The target is a type II toxin-antitoxin system RelE/ParE family toxin from a Saprospiraceae bacterium.

Target sequence: MEIRFAKTATFDLNNILEYHSNEWGEKAAVKFQSKLEHLMNLISSNSYLGVLENSWNRIYGILLIKNVRVYYRIRDEKLIIPALKTESLTKIPYTKASIKIKI

Starting antibody Fv, numbered sequentially along each of VH and VL: VH: QVQLVQSGAEVKKPGSSVKVSCKSSGGFLIFSATSWVRQAPGQGLDWMGGIYVFFGRKAYAQKFQGRVTISADIFSNTAYMELNSLTSEDTAVYFCARYKFGLGGEYVEVWGQGTTVTVSS VL: QSALTQPPAVSGTPGQRVTISCSGSDSNIGGYGVNWYQQFPGTAPKLLIYSNKPSSSVVPDRFSGSKSGTSASLAISGLQSEDEAEYYCAAWHFFGATAVFGGGTQLTVL

Folding the sequences together gives this model.
């Protein structure tokens, strides 16, 4: 299964890391990255691990760490990650865009 | 079990540009740091620059600043290095290398096979 | 000019212990992990030593690395003829996506 990150998801990641930059050392940031990579490998093996959050667009959500949720969809045997969302980072200017679905 | 496959050898004229690709057969480019390193015939390893998408980092060696562009396409899992204004001094083997820490903290590093670029008139 | 200084050549006989030095500064070795690479002619470099976390390298026990202050050292015990290669130290700034290499050391097994 081919896996794709949307550009919006890359932006979400950068904002999460920037928001935590004063609280997380490099080891904590690497651990966050490793958990995300592990989750993506699990979803690749079982695409329906997440909760169906939007049935129209077939968007699944799954918790990564406290207050950070990964959204994904499956289209043509490709796993697409359109967004990561966190409530504690509501000051991020594009918070509503983080839940938008991209094709 | 990640493998890096680089684009094929190139013969270039002075003043032209070259763009070398580095595609991963597994893993995710977004979670890896990628470095570009070249080696002229009979010479040592010469770091050109690197990119780490997850941490939003990109850097170039001062020697190549202004001539090199490093980029990444996370969709195709491919990194690129473009070198402009080529001279015969740019004749070398160009390597990509990717590295990351795994979940257990283990360091993982993989090198591409190298791309020979020959610059001659 | 390399920011990390290595001797251009070292030699030894089979069974000996040899060391390859790598000298840097506070801005590289002093602050970052040091890797060691083995390279045979016509091939890509191979990671031998990851000095800050000996976690994932499958390398014979006779290869070892050490770091003190702004200097690092690769030690090869029980030297064998197949160890004849070029060896590079490198200091990696993992999160900045930067690296610096030493000039390389040719090891000759007599």
């Amino acid at each position: 299964m081919e896996i794709r990150f949307a550009k919006t998801a890359t932006f979400d990641l950068n904002n999460i890391l920037e928001y935590h930059s004063n609280e997380w050392g490099e080891k904590a940031a690497v651990k966050f990255q490793s958990k995300l990579e592990h989750l993506m490998n699990l979803i690749s093996s079982n695409s329906y691990l997440g909760v169906l959050e939007n049935s129209w667009n077939r968007i699944y959500g799954i918790l990564l760490i406290k207050n950070v949720r990964v959204y994904y969809r499956i289209r043509d045997e490709k796993l697409i990650i359109p967004a990561l969302k966190t409530e504690s980072l509501t000051k991020i200017p594009y918070t509503k865009a983080s839940i938008k679905i991209k094709i | 079990q990640v493998q890096l496959v680089q684009s094929g050898a190139e013969v270039k004229k002075p003043g032209s540009s070259v763009k070398v690709s580095c595609k991963s057969s597994g893993g995710f480019l977004i979670f890896s740091a990628t470095s570009w390193v070249r080696q002229a015939p009979g010479q040592g390893l010469d770091w050109m620059g690197g990119i780490y998408v997850f941490f939003g980092r990109k850097a170039y060696a001062q020697k190549f600043q202004g001539r090199v562009t490093i980029s990444a396409d996370i969709f195709s899992n491919t990194a690129y290095m473009e070198l402009n204004s080529l001279t015969s001094e740019d004749t070398a083997v160009y390597f990509c290398a990717r590295y990351k820490f795994g979940l257990g903290g283990e360091y993982v590093e993989v090198w591409g096979q190298g791309t020979t670029v020959t610059v001659s008139s | 000019q390399s920011a990390l200084t290595q001797p251009p050549a070292v030699s030894g006989t089979p069974g000996q212990r040899v060391t390859i030095s790598c000298s840097g500064s506070d801005s590289n070795i002093g602050g970052y992990g040091v890797n060691w690479y083995q390279q045979f002619p016509g091939t890509a470099p191979k990671l031998l030593i990851y000095s800050n976390k000996p976690s994932s390298s499958v390398v014979p026990d006779r290869f070892s690395g050490s770091k003190s202050g702004t200097s690092a050292s690769l030690a090869i015990s029980g030297l064998q003829s197949e160890d004849e290669a070029e060896y590079y130290c490198a200091a990696w700034h993992f999160f900045g996506a930067t690296a610096v290499f030493g000039g390389g050391t040719q090891l000759t097994v007599l």

All structures and binding changes here are computed predictions, not measurements.

The first mutant combines VH p.Phe28Leu with VL p.Phe95His and scores below the starting design, which remains the current lead. VH Phe28, in CDR-H1, lies against target Ile3, Glu37 and Met40, while VL Phe95, in CDR-L3, meets target Glu26 and Val30. The mutant yields no reliable pose, so the loss cannot be traced to a particular contact or mutation.

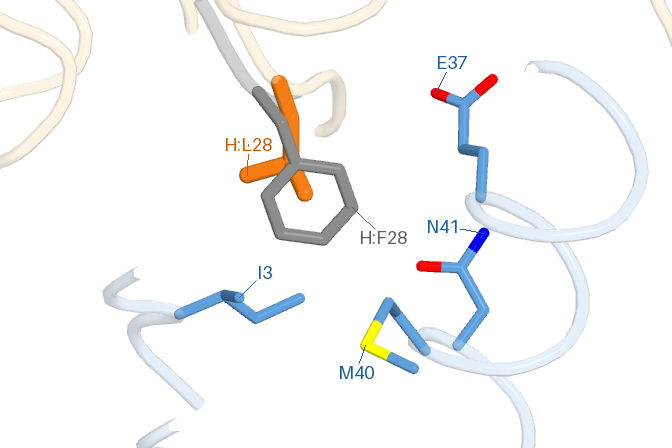
VH p.Phe28Leu is shown near target Ile3, Glu37 and Met40, with the old side chain gray, the new one orange and target residues blue. Dashes in these pictures mark polar contacts in a single prediction; the text counts only contacts that most of the models share.

With VH p.Phe31Val and VH p.Gly102Gln, predicted binding is greatly reduced. VH Phe31 spreads across target Phe5, Gln33, Leu36, Glu37 and Met40, and the backbone of VH Gly102, in CDR-H3, hydrogen-bonds to target Ser34. Valine may be too short for the first patch, or glutamine may crowd the second, but no dependable pose emerges to settle the matter.

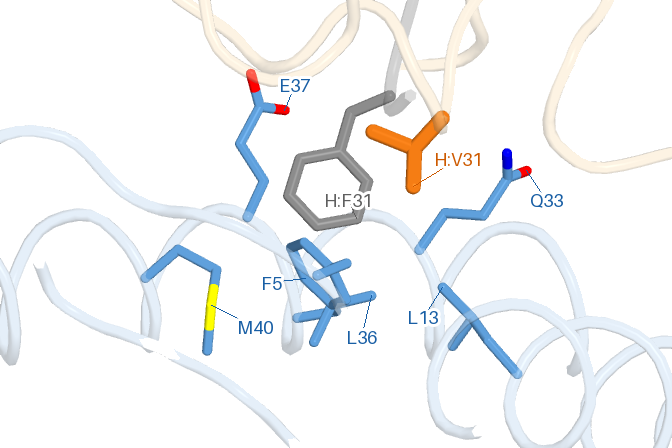
VH p.Phe31Val is shown with target Phe5, Gln33, Leu36, Glu37 and Met40.

Pairing VL p.Phe94Tyr with VL p.Phe95Val improves predicted binding, and this mutant becomes the current lead. VL Phe94 only grazed target Val30, whereas the tyrosine forms a hydrogen bond involving backbone with target Lys100. VL Val95 gives up the ring's contacts with target Glu26 and Val30 and just brushes target Lys100. The pose shifts, and VH Tyr52, Phe55 and Arg57 all reach target Ile101, near the C-terminus. The gain may reflect this rearrangement and cannot be assigned to either mutation alone.

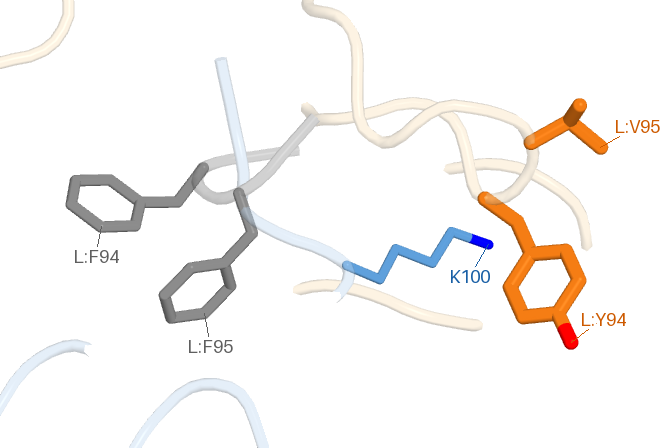
VL p.Phe94Tyr and p.Phe95Val are shown by target Lys100, with the old binder laid onto the new pose.

VH p.Tyr52Asn, in CDR-H2, scores above the current lead and replaces it. The tyrosine hydrogen-bonded to target Gln33 and lay against it and target Ile101 and Ile103, but the asparagine only skims target Gln33. The pose moves again. Target Gln33 gains a backbone hydrogen bond from VH Ile30 and contact with VH Phe55, and VL His93 hydrogen-bonds to target Glu26. Meanwhile, VH Phe31 leaves target Gln33 and VH Phe28 leaves target Met40. A smaller side chain probably lets the neighbouring loops settle more favorably.

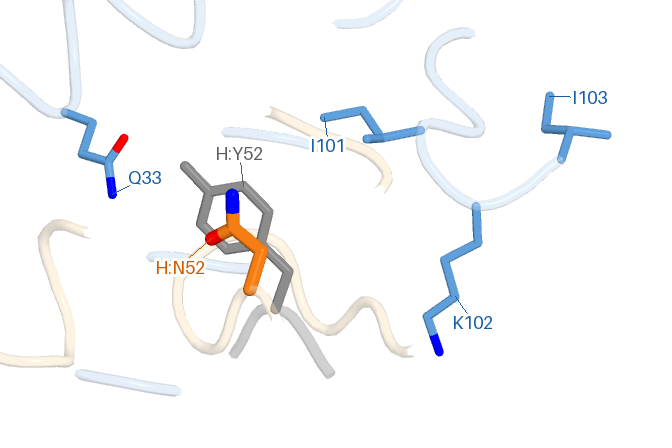
VH p.Tyr52Asn is shown with target Gln33, Ile101 and Ile103.

The same substitution to asparagine from a nearby ring, VH p.Phe54Asn, sharply reduces predicted binding. The phenylalanine sits among target Leu13, Leu17, Phe32, Gln33 and Leu36, a largely hydrophobic site on the helices. Asparagine no longer reaches target Phe32 or Leu36. Target Gln33 regains VH Phe31 but loses its links to VH Ile30 and Phe55. A short polar amide probably leaves this site underfilled and pays to shed its water.

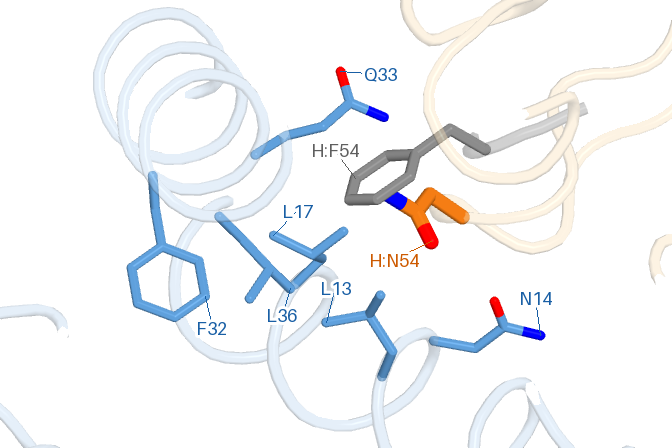
VH p.Phe54Asn is shown among target Leu13, Leu17, Phe32, Gln33 and Leu36.

A mutant carrying VH p.Ile30Thr, VH p.Ser32Leu, VH p.Gly102Asp and VL p.Tyr94Asn scores far below the current lead. In the lead, VH Ile30 rests on target Phe5, VH Ser32 grazes target Gln33, and VH Gly102 bonds to target Ser34. VL Tyr94 now lies on target Val30 and Gln33 and hydrogen-bonds to the latter. Reduced nonpolar surface at VH 30 and VL 94 could contribute, but the mutant's pose is too uncertain to tell.

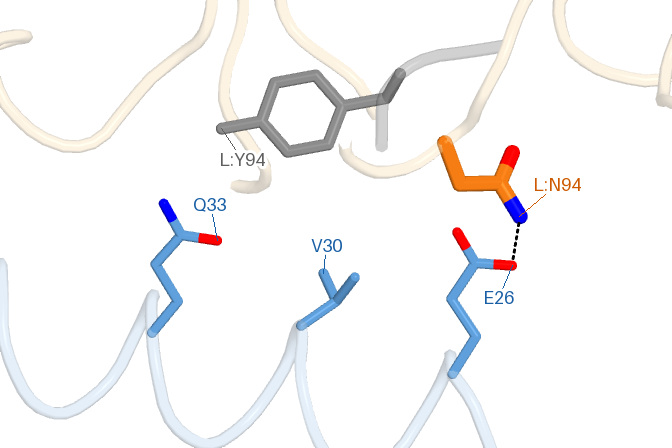
VL p.Tyr94Asn is shown with target Glu26, Val30 and Gln33.

Predicted binding is improved by VH p.Phe28Ser, VH p.Gly56Arg, VL p.Gly33Asn and VL p.Ser55Ala together, and all four are carried forward. VH Arg56, in CDR-H2, reaches target Asn14, where glycine had no lasting contact. VH Ser28 keeps only a trace of the ring's contact with target Ile3, and neither VL position steadily touches the target before or after. VH Phe55 loses its packing on target Gln33, as does VL His93 on target Glu26. The arginine's reach is a plausible source of the gain, although no mutant isolates it.

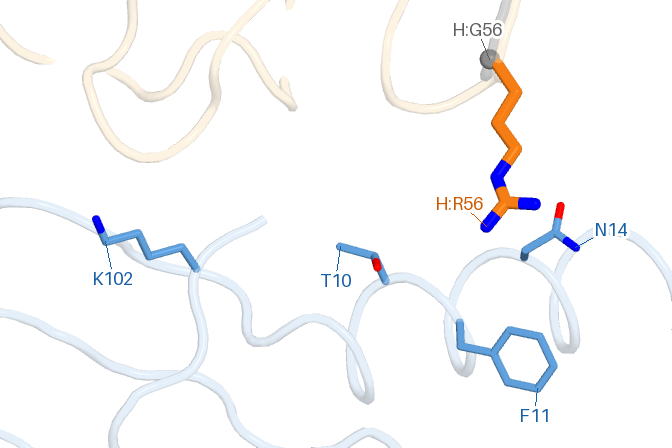
VH p.Gly56Arg is shown near target Thr10, Phe11, Asn14 and Lys102.

VH p.Phe55Tyr adds a single hydroxyl, and predicted binding is greatly reduced. The phenylalanine covers target Leu17, Ala29 and Val30. Tyrosine hydrogen-bonds to the backbone of target Ala29 and Val30, but of the original packing keeps only target Ala29. The bond from VL His93 to target Glu26 also disappears. Accommodating the hydroxyl apparently draws the ring off its nonpolar patch, at a cost the new hydrogen bonds do not repay.

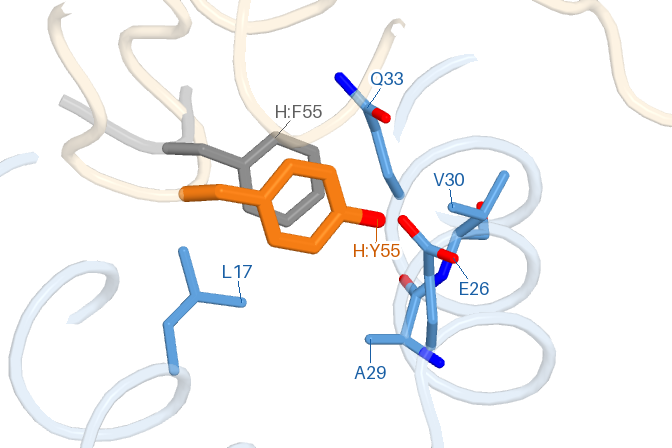
VH p.Phe55Tyr is shown with target Leu17, Ala29 and Val30.

Combining VH p.Ile30Met, p.Phe54Arg, p.Phe55Ile and p.Leu103Met gives a mutant that scores far below the current lead. It removes both CDR-H2 rings and alters the contact with target Phe5, as well as the leucine that lies along target Lys31, Lys35 and His38. No trustworthy pose results. Placing a charge among target Leu13, Leu17 and Phe32 is a likely liability, though the other mutations may share the cost.

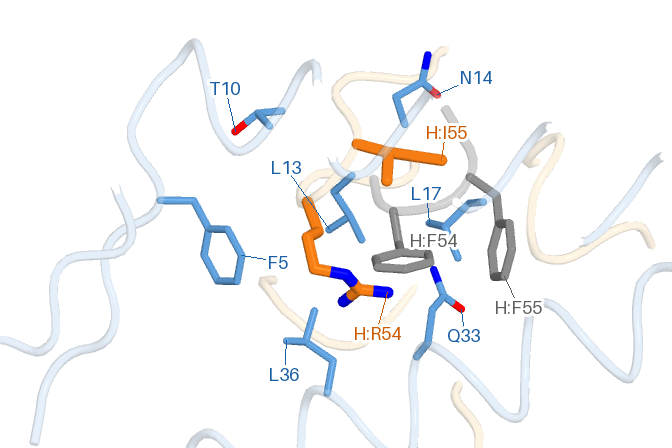
VH p.Phe54Arg and p.Phe55Ile are shown with target Leu13, Leu17, Gln33 and Leu36.

Next come VH p.Phe31Tyr, VH p.Phe54Val, VH p.Lys100Arg and VL p.Tyr94Phe, which together reduce predicted binding steeply. VH Tyr31 loses target Phe5, and VH Val54 keeps the target leucines 13 and 17 but loses target Phe32 and Gln33. VL Phe94 packs as before but has no hydroxyl to offer target Gln33. VH Arg100 preserves the lysine's salt bridge to target Glu37, so suspicion falls mainly on the other three mutations.

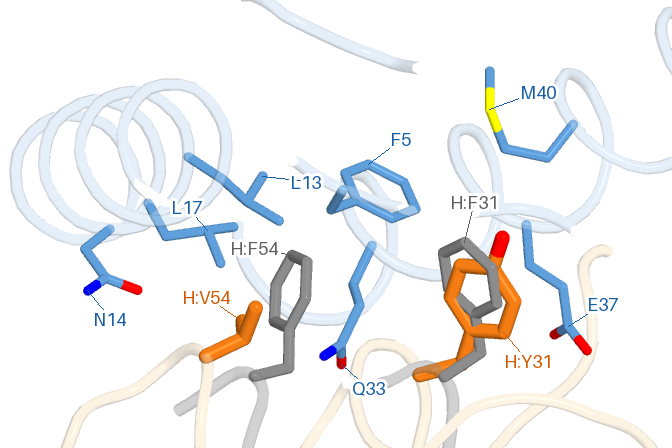
VH p.Phe31Tyr and p.Phe54Val are shown with target Phe5, Leu13, Leu17, Gln33, Glu37 and Met40.

VL p.His93Val, in CDR-L3, leaves predicted binding essentially unchanged, and the current lead is kept. Histidine hydrogen-bonds to target Glu26, while valine has no persistent contact. The bond seems to contribute little, perhaps because water can satisfy the glutamate about as well.

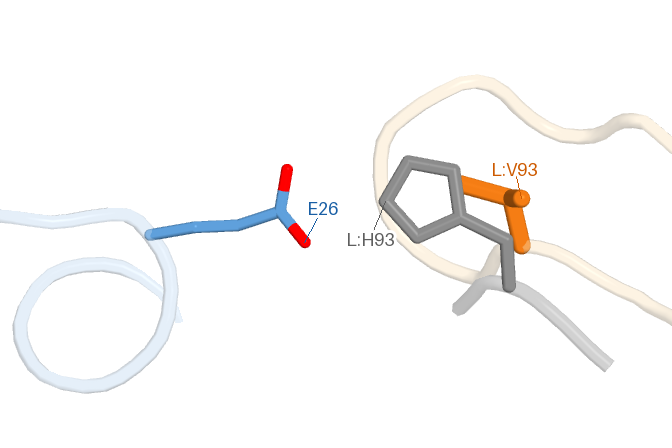
VL p.His93Val is shown beside target Glu26.

When VL p.Gly31Arg accompanies VL p.His93Val, the mutant scores about level with the current lead. The bond to target Glu26 is again absent, and VL position 31, in CDR-L1, makes no steady target contact as glycine or arginine. The added charge appears to have no partner, and neither mutation is retained.

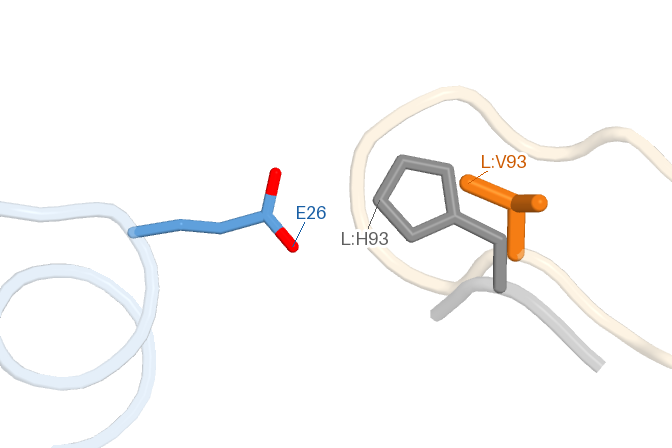
VL p.His93Val is shown with target Glu26.

VH p.Phe54Thr, VH p.Phe101Leu, VH p.Gly102Lys and VL p.His93Phe jointly score below the current lead. Like valine, VH Thr54 reaches target Leu13 and Leu17 but not Phe32 or Gln33. VH Leu101 keeps the backbone bond to target Ser34 but loses the ring's contact with target Val30. VH Lys102 only brushes target Ser34 and Glu37, and VL Phe93 loses target Glu26. New contacts may soften the loss: VH Ile30 meets target Leu13, VH Arg56 hydrogen-bonds to target Asn15, and VH Arg57 forms a salt bridge with target Glu26.

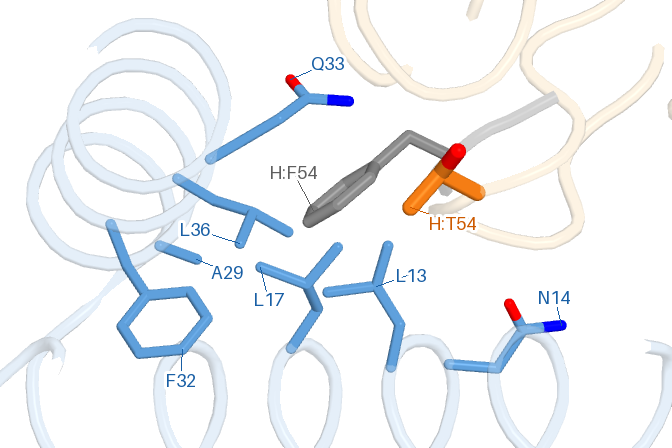
VH p.Phe54Thr is shown among target Leu13, Leu17, Phe32 and Gln33.

With VH p.Ile30Pro, p.Phe31Met, p.Phe101Thr and p.Gly102Ala, predicted binding falls far below that of the current lead. These mutations disturb both the CDR-H1 contacts around target Phe5 and Leu36 and the CDR-H3 contacts at target Val30 and Ser34. Proline constrains the backbone and lacks an amide hydrogen, which might upset the bond from VH 30 to target Gln33. Without a credible pose, this remains conjecture.

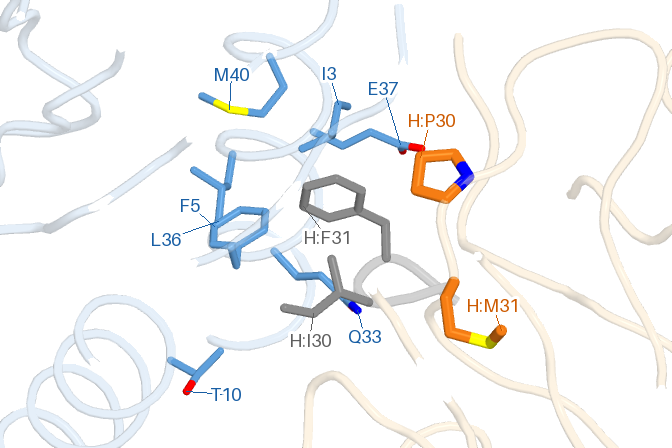
VH p.Ile30Pro and p.Phe31Met are shown with target Phe5, Gln33, Leu36 and Met40, with the mutant laid onto the earlier design's pose.

Predicted binding is about the same after VH p.Val108Ser, so the current lead stands. Although the position belongs to CDR-H3, neither side chain holds a contact with the target, which probably explains its indifference to a more polar residue.

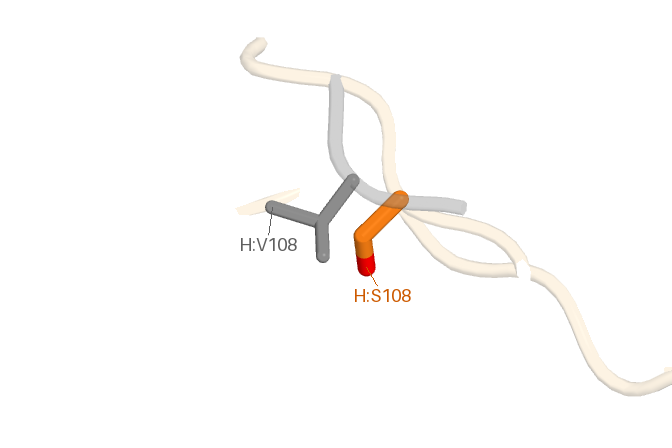
VH p.Val108Ser is shown with no target residue close enough to be drawn.

The mutant with VH p.Ile30Phe and VL p.His93Val scores on a par with the current lead and is not adopted. VH Phe30 keeps the contact with target Phe5 and the backbone bond to target Gln33, and extends to target Leu13. VH Phe55 regains target Gln33, while VL Val93 again forgoes target Glu26. Since the VL mutation is neutral alone, the larger ring appears to be tolerated without adding benefit.

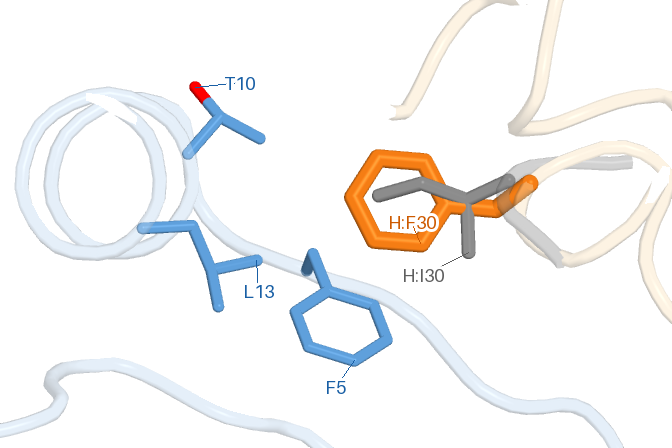
VH p.Ile30Phe is shown with target Phe5, Thr10 and Leu13.

The best design overall is therefore the seventh mutant, which scores far above the start and has a confidently predicted interface. It carries VH p.Phe28Ser, p.Tyr52Asn and p.Gly56Arg, with VL p.Gly33Asn, p.Ser55Ala, p.Phe94Tyr and p.Phe95Val.

Final sequence: VH: QVQLVQSGAEVKKPGSSVKVSCKSSGGSLIFSATSWVRQAPGQGLDWMGGINVFFRRKAYAQKFQGRVTISADIFSNTAYMELNSLTSEDTAVYFCARYKFGLGGEYVEVWGQGTTVTVSS VL: QSALTQPPAVSGTPGQRVTISCSGSDSNIGGYNVNWYQQFPGTAPKLLIYSNKPASSVVPDRFSGSKSGTSASLAISGLQSEDEAEYYCAAWHYVGATAVFGGGTQLTVL

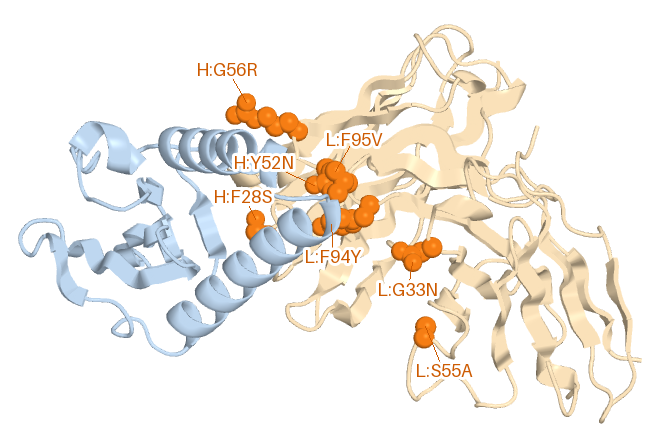
The final complex is shown with the target pale blue, the binder pale orange and the side chains that differ from the start as orange spheres.

Against this target, the predictions favor aromatic cover of the nonpolar helical surface. The clearest preferences are phenylalanine at VH 54, against target Leu13, Leu17 and Phe32, and at VH 55, against target Leu17, Ala29 and Val30. They also support phenylalanine at VH 31 over target Phe5, Leu36 and Met40, although it was only ever changed in combination. Isoleucine or phenylalanine suits VH 30, and the smaller asparagine is preferred to tyrosine at VH 52.

Around this core, the best model places VL Tyr94 on target Val30 and Gln33, VH Arg56 on target Asn14, and VH Lys100 in a salt bridge with target Glu37. VH Phe101 and Leu103 add packing and backbone bonds along the same helix. VL 31, VL 93 and VH 108 tolerate the substitutions tried. The predictions argue against small or charged residues at VH 54, against a hydroxyl on the VH 55 ring and, less certainly, against replacing VH Gly102. Above all, they disfavor trading well-fitted nonpolar packing for an extra hydrogen bond.